# Side-chain swaps in a minibinder for an XRE family regulator

The starting design is a 65-residue minibinder whose two helices and connecting loop lie against an XRE family transcriptional regulator from Eubacteriales. All structures and binding outcomes here are computed, not measured.

Target sequence: MEKPTTELLNILNHTGTGEMDDFIENYGKTDMNHAIFSEYMAQQNMTASAIVKGCRGLISKSYVYDILGGVKTNPSRDIVLILCIAAGMDRKLVRRVLENYGHRDLYVKDTRDIIIATYINNQIYDLDRLNDELFRYGLATLNGES

Starting binder: MTPAERRQDLARQLREQIRALERQRRRSGGKIEAPVRALRAQLRDLGRRLIRVSRIEDAEEEAAQ

Co-folded model of the target and the binder:
């Protein structure tokens, strides 16, 4: 996987302008957004159909494959969250995937984000149950319309 | 090869290239590694191919039901 953020920051802090292109080439996120999912699937021996099933119909099969394959490169934050949960990712990996797609992490003072993070932290990856909880709080559910 | 066998082979190749990239990056000693353009491009290509074969596998399984 990628180097830890702390290690990358140390390297960056000692990078001159003449080395900047090499840093970007080695650690930049250009054209690699979909690679985080295929790398995870390969490492976990996970199939794309398992992710599609885990989405519980919130995202069409075609759209899931387009994201995983890099055809759709800018999915919404909620779509990324649905995919992470469907794939059974832990909280740390969810943060990295959100960052990879240019989205903010789950925020500890946002009620909706607290609920989502709580479910991930307790390994409750049932999106129907999570959406019922969000609805009970009067909050927008996770849905595939963006 | 069946689509499932092709997927498993691509996943194996992908894991091998991930390890190759990690080995290259670990040798830096806290410095920028030598540029790894070819390895990153190959990871991207293998990932795209893995998903494409997975779509074919899924479609064939669906048709057989």
């Amino acid at each position: 996987m990628e180097k830890p953020t702390t290690e990358l920051l140390n390297i960056l802090n000692h990078t001159g302008t003449g080395e900047m292109d090499d840093f970007i080439e080695n650690y930049g996120k250009t054209d690699m957004n979909h690679a985080i999912f295929s790398e995870y699937m390969a490492q976990q021996n996970m199939t794309a159909s398992a992710i599609v099933k885990g989405c519980r119909g919130l995202i069409s099969k075609s759209y899931v494959y387009d994201i995983l394959g890099g055809v759709k490169t800018n999915p919404s934050r909620d779509i990324v969250l649905i995919l992470c949960i469907a794939a059974g990712m832990d909280r740390k990996l969810v943060r990295r995937v959100l960052e990879n797609y240019g989205h903010r992490d789950l925020y500890v003072k946002d009620t909706r984000d607290i609920i989502i993070a709580t479910y991930i932290n307790n390994q409750i990856y049932d999106l129907d149950r999570l959406n019922d909880e969000l609805f009970r709080y009067g909050l927008a559910t996770l849905n595939g319309e963006s | 090869m069946t689509p499932a066998e092709r997927r498993q082979d691509l996943a194996r190749q992908l894991r091998e290239q991930i390890r190759a990239l990690e080995r290259q990056r670990r040798r830096s000693g806290g410095k920028i590694e030598a540029p790894v353009r070819a390895l990153r491009a190959q990871l991207r290509d293998l990932g795209r191919r893995l998903i494409r074969v997975s779509r074919i596998e899924d479609a064939e399984e669906e048709a057989a039901q």

The binder's first helix rests Ala11, Leu14, Arg15 and Ile18 on the target helix bearing Ser38, Glu39, Ala42 and Gln43. Its loop lies by target Asn26 and Tyr27. On its second helix, Ile51 meets target Met41, Leu68 and Gly69, while Arg55, Asp58 and Glu62 form salt bridges. Every swap below is in the binder.

Trial 1. If R15A+D58E is made, binding is predicted to be severely compromised. Binder Arg15 hydrogen-bonds to the backbone of target Ala42, which an alanine side chain cannot do. Binder Asp58 engages target Lys61 and Tyr65, and the longer glutamate may fit them poorly. The variant cannot be placed reliably, so neither explanation is confirmed.

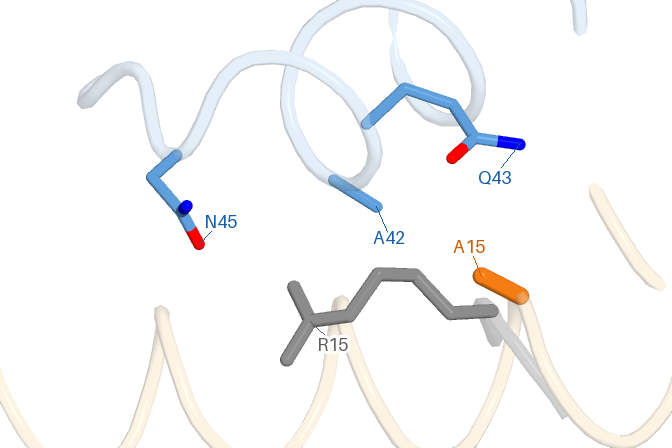
R15A is laid onto the earlier pose, with the old side chain gray, the new one orange and target Ala42, Gln43 and Asn45 blue. Dashes in these pictures mark polar contacts in a single prediction; the description keeps to bonds found in a majority of the models.

Trial 2. Should E22K+R25Y+R55A be made, recognition of the target is expected to deteriorate sharply. Originally, binder Glu22 and Arg25 hydrogen-bond to the backbones of target Met1 and Asn26, and binder Arg55 pairs with target Asp66. Three charges change at once, and no dependable pose emerges to show which matters. The starting design stays.

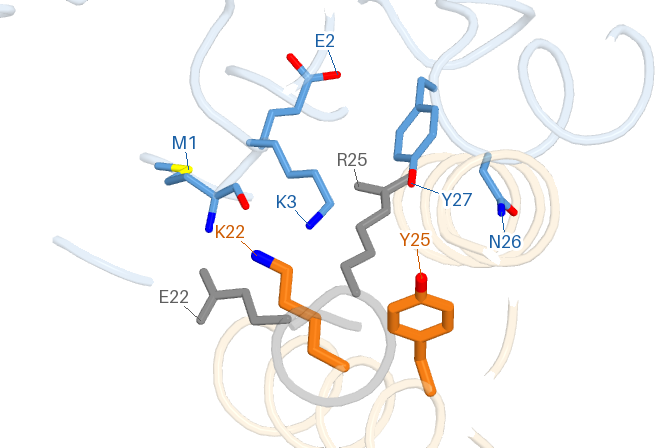
R25Y and E22K are laid onto the earlier pose near target Met1, Lys3, Asn26 and Tyr27.

Trial 3. With R6Q+L14I+L43I, predicted binding moves upward. Binder Leu43 only grazes target Met32 and Glu39, whereas Ile43 settles against that glutamate. Binder Ile14 keeps leucine's contact with target Ala42 but leaves Ser38, and position 6 has no lasting contact either way. The binder shifts, its loop leaving target Thr15 and Glu19. Isoleucine branches nearer the backbone and may seat the helices better, though no swap is isolated. All three carry forward.

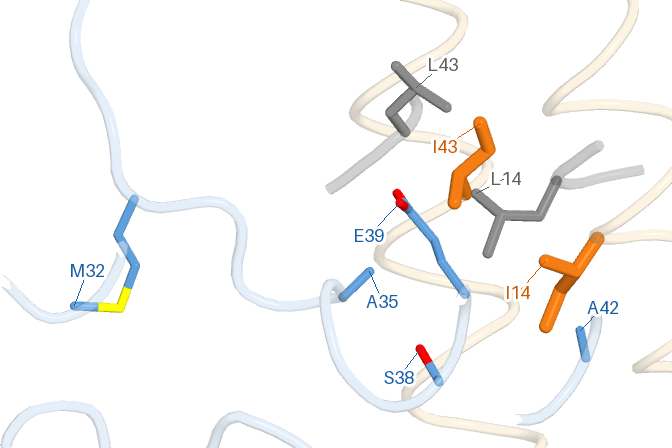
L14I and L43I are shown with target Met32, Ser38, Glu39 and Ala42.

Trial 4. The A11M+R25T variant is predicted to bind more strongly. Binder Ala11 reaches only target Ala42, but the long, flexible Met11 also covers Met41 and Asn45. Binder Thr25 gives up arginine's hydrogen bond to the target Met1 backbone and scarcely reaches that residue. Elsewhere, binder Arg7 now touches target Thr47, and binder Gln8 hydrogen-bonds to target Asn45. Fuller packing around the methionine is a plausible cause, although the swaps come together. Both carry forward.

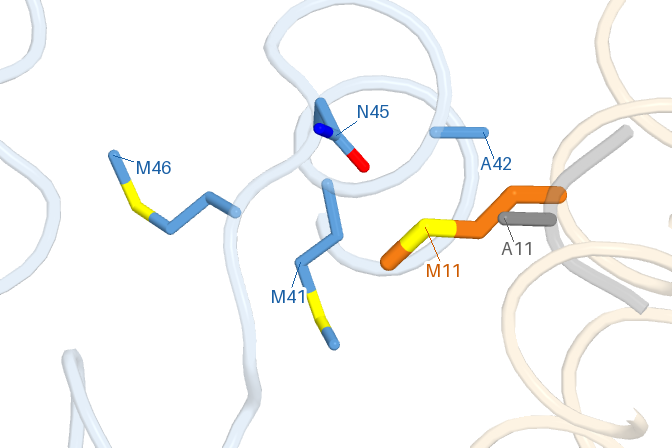
A11M is shown with target Met41, Ala42, Asn45 and Met46.

Trial 5. Against the best design so far, the modelled binding of M11Q+T25S+Q42E is about equivalent. Binder Gln11 still touches target Ala42 and trades methionine's other packing for hydrogen bonds to the Met41 and Met46 backbones. Binder Ser25 bonds to the target Met1 backbone, Glu42 of the binder has no steady partner, and its Gln8 releases target Asn45. Gains and losses may cancel, and the swaps are not kept.

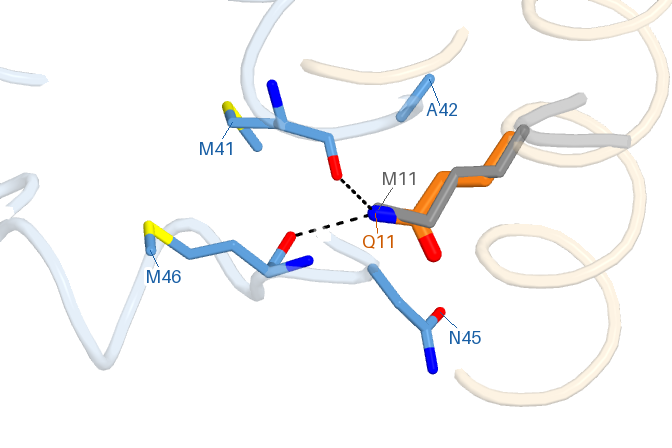
M11Q is shown with target Met41, Ala42, Asn45 and Met46.

Trial 6. If I14N+I32Y+S54Y is made, predicted binding suffers greatly. Binder Asn14 exchanges nonpolar contact with target Ala42 for a hydrogen bond to His34. Binder Tyr32 loses isoleucine's hold on target Asn26 and Tyr27. Binder Tyr54 spreads over target Met41, Ala48, Tyr65 and Leu68, where serine makes little contact. The pose shifts, and this added packing apparently cannot offset the disturbance to the loop and first helix.

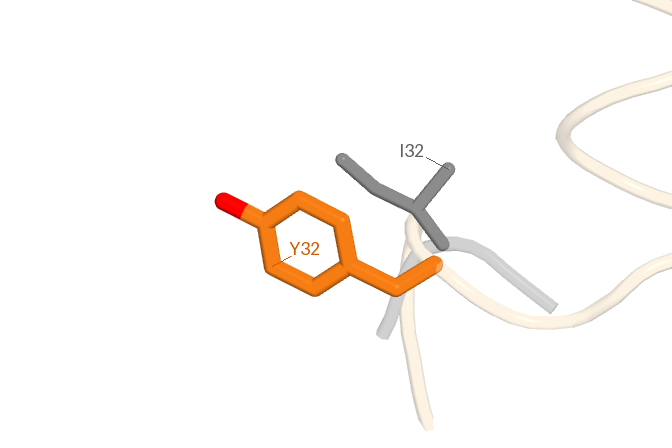
I32Y is shown with the old binder laid onto the new pose and no target residue close enough to draw.

Trial 7. Should G29M+S54Y be made, recognition is expected to deteriorate greatly. Binder Gly29 hydrogen-bonds through its backbone to target Lys3, and binder Ser54 just brushes target Ala48 and Tyr65. The variant has no reliable placement. Methionine may restrict a loop that needs glycine's flexibility, or tyrosine may crowd the interface.

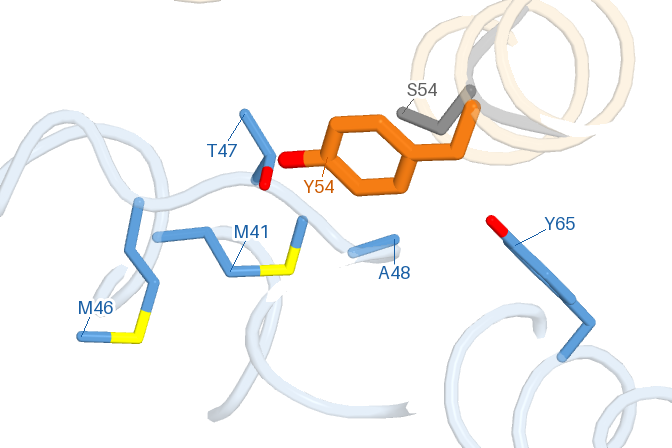
S54Y is laid onto the earlier pose near target Met41, Ala48 and Tyr65.

Trial 8. With M11R+E22M+S54L, predicted binding moves steeply downward. The swaps put a charge where binder Met11 lies against target Met41, remove one beside target Met1, and again enlarge binder position 54. Burying arginine or accommodating leucine could be costly, but the pose is too uncertain to tell.

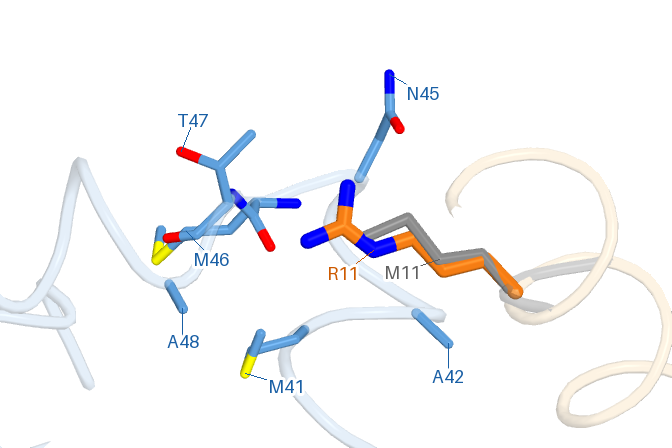
M11R is laid onto the earlier pose near target Met41, Ala42 and Asn45.

Trial 9. The I43F+R48G variant is predicted to bind far less strongly. Binder Ile43 sits against target Glu39, where a rigid aromatic ring may not fit. Binder Arg48 hardly contacts target Gly69, but glycine in its place could destabilize the second helix. No trustworthy pose is available to test either idea.

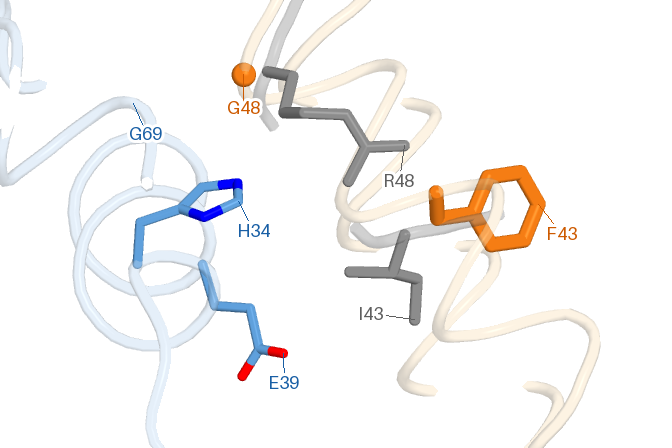
I43F and R48G are laid onto the earlier pose near target His34, Glu39 and Gly69.

Trial 10. Against the best design so far, the computed binding of G29L+I51V+D58W is much worse. The binder loses a loop glycine, and valine shortens the side chain facing target Met41, Leu68 and Gly69. Tryptophan cannot reproduce the salt bridge from binder Asp58 to target Lys61. The variant finds no convincing position, and any of these changes could contribute.

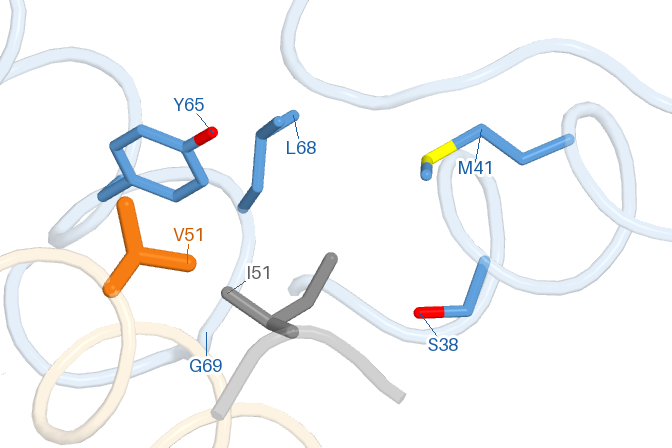
I51V is laid onto the earlier pose near target Met41, Leu68 and Gly69.

Trial 11. If R7L+R44E+L50Y is made, binding is predicted to weaken. Binder Leu7 loses arginine's contact with target Thr47, while binder position 44 remains marginal near target His34. Binder Tyr50 meets target Met41 in place of leucine's partner, Ser38. The pose shifts and binder Met11 leaves target Met41 and Asn45, suggesting that the tyrosine competes for the same surface.

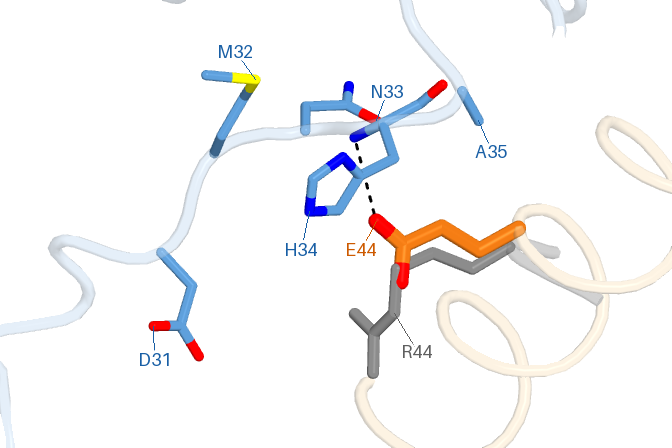
R44E is shown with target Met32, Asn33, His34 and Ala35.

Trial 12. Should E22I+L50I be made, recognition is expected to fall off sharply. Beforehand, binder Glu22 touches target Met1 and binder Leu50 touches target Ser38; afterwards, no pose is dependable. Isoleucine favors helices less than either original residue, but the contacts alone do not explain so large a loss.

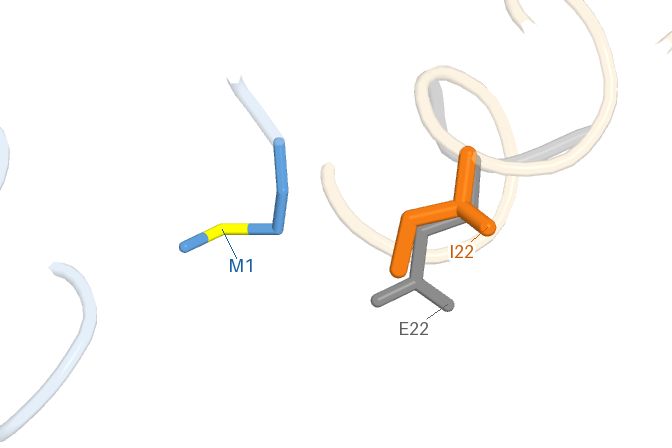
E22I is laid onto the earlier pose beside target Met1.

Trial 13. With R7Y+I18R, predicted binding drops a long way. Binder Tyr7 trades packing against target Thr47 for a hydrogen bond to the Met46 backbone. Binder Arg18 forms a salt bridge with target Glu39, replacing isoleucine's packing against Glu39 and Gln43. Binder Gln8 and Met11 also lose target Asn45 and Met41, respectively. The new polar bonds, which compete with water, may be worth less than the contacts they displace.

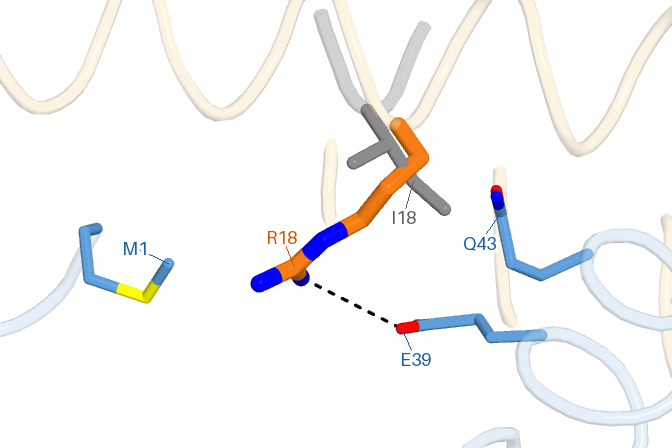
I18R is shown with target Met1, Glu39 and Gln43.

Trial 14. The L21H+R44Q+I51T variant is predicted to bind about as strongly as the best design so far. Binder Thr51 gives up target Met41 and Leu68, but touches Tyr65 and hydrogen-bonds to the Gly69 backbone. Binder Gln44 fits more closely than arginine against target His34 and Ala35, while binder His21 loses a faint contact with target Met1. The new contacts may compensate for lost nonpolar packing. The swaps are not kept.

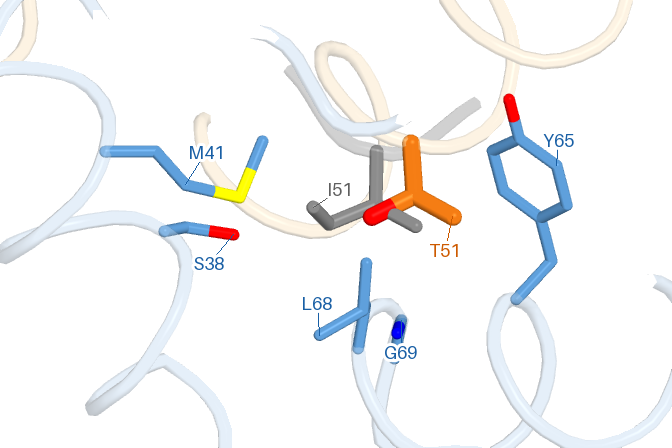
I51T is shown with target Met41, Tyr65, Leu68 and Gly69.

Trial 15. Against the best design so far, the modelled binding of T25Y+R55A is roughly unchanged. Binder Ala55 still touches target Tyr65 but loses arginine's bonds to Asp66 and the Ser62 backbone. Binder Tyr25 gains packing against target Met1 and Glu2. Either the salt bridge contributes little or the tyrosine makes up for it. Neither swap carries forward.

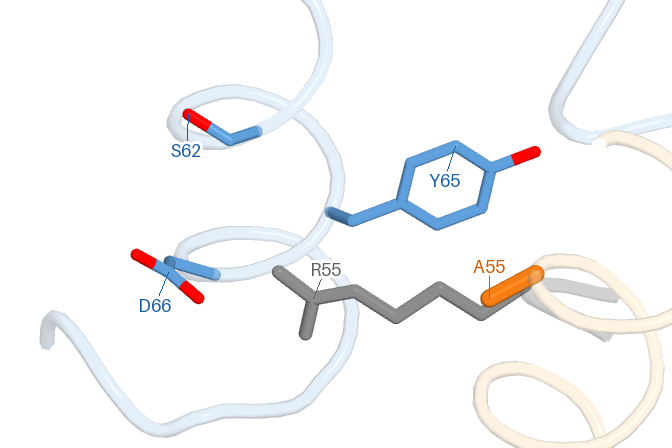
R55A is shown with target Ser62, Tyr65 and Asp66.

Trial 16. If Q8E+M11Q+K31R is made, binding is predicted to be compromised. Binder Glu8 loses the hydrogen bond to target Asn45, and binder Arg31 loses lysine's contact with target Asn26. Binder Gln11 repeats its backbone bonds from trial 5. That trial tolerates both M11Q and loss of the same asparagine bond, so the new charge or the loop swap may be responsible, or binder Ser25 may have compensated there.

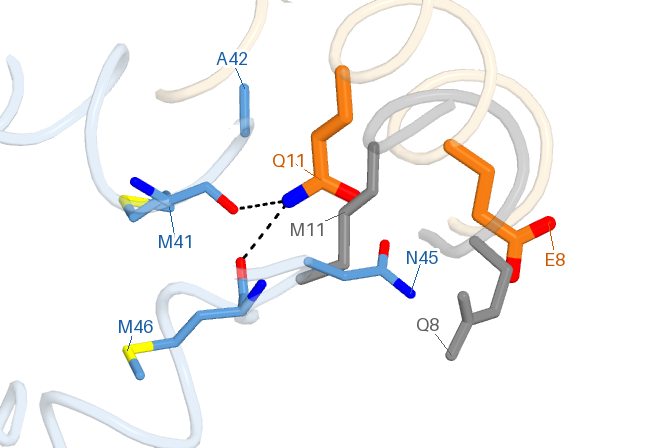
M11Q and Q8E are shown with target Met41, Ala42, Asn45 and Met46.

The best design overall comes from trial 4 and carries R6Q+A11M+L14I+R25T+L43I. It is predicted to bind far better than the start, with a confidently modelled interface.

Final binder: MTPAEQRQDLMRQIREQIRALERQTRRSGGKIEAPVRALRAQIRDLGRRLIRVSRIEDAEEEAAQ

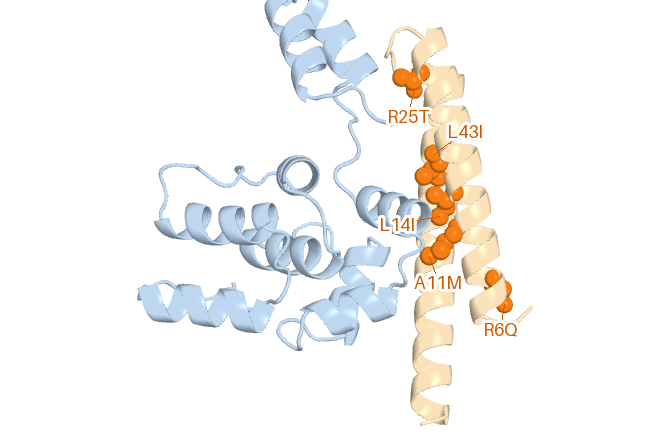
The final complex shows the target in pale blue, the binder in pale orange and the side chains changed from the start as orange spheres.

The predictions favor medium-sized nonpolar side chains along the target's Ser38 to Asn45 stretch, supplied by binder Met11, Ile14, Ile18, Ile43 and Leu50. Polar contacts surround them: binder Gln8 reaches target Asn45, binder Arg15 the target Ala42 backbone, and the acidic binder Asp58 and Glu62 target Lys61. In the binder loop, Gly29 and Ile32 hold target Lys3, Asn26 and Tyr27. Alongside other swaps, the binder tolerates Gln11 or Thr51, both neutral and able to bond to the target backbone, as well as Ala55.

The predictions disfavor variants with bulk at binder position 54, aromatic rings at 32, 43, 50 or 58, arginine at 11 or 18, or replacement of Arg15, Glu22 or Gly29. Each of these cautions rests on combined swaps, so none is established for a single residue.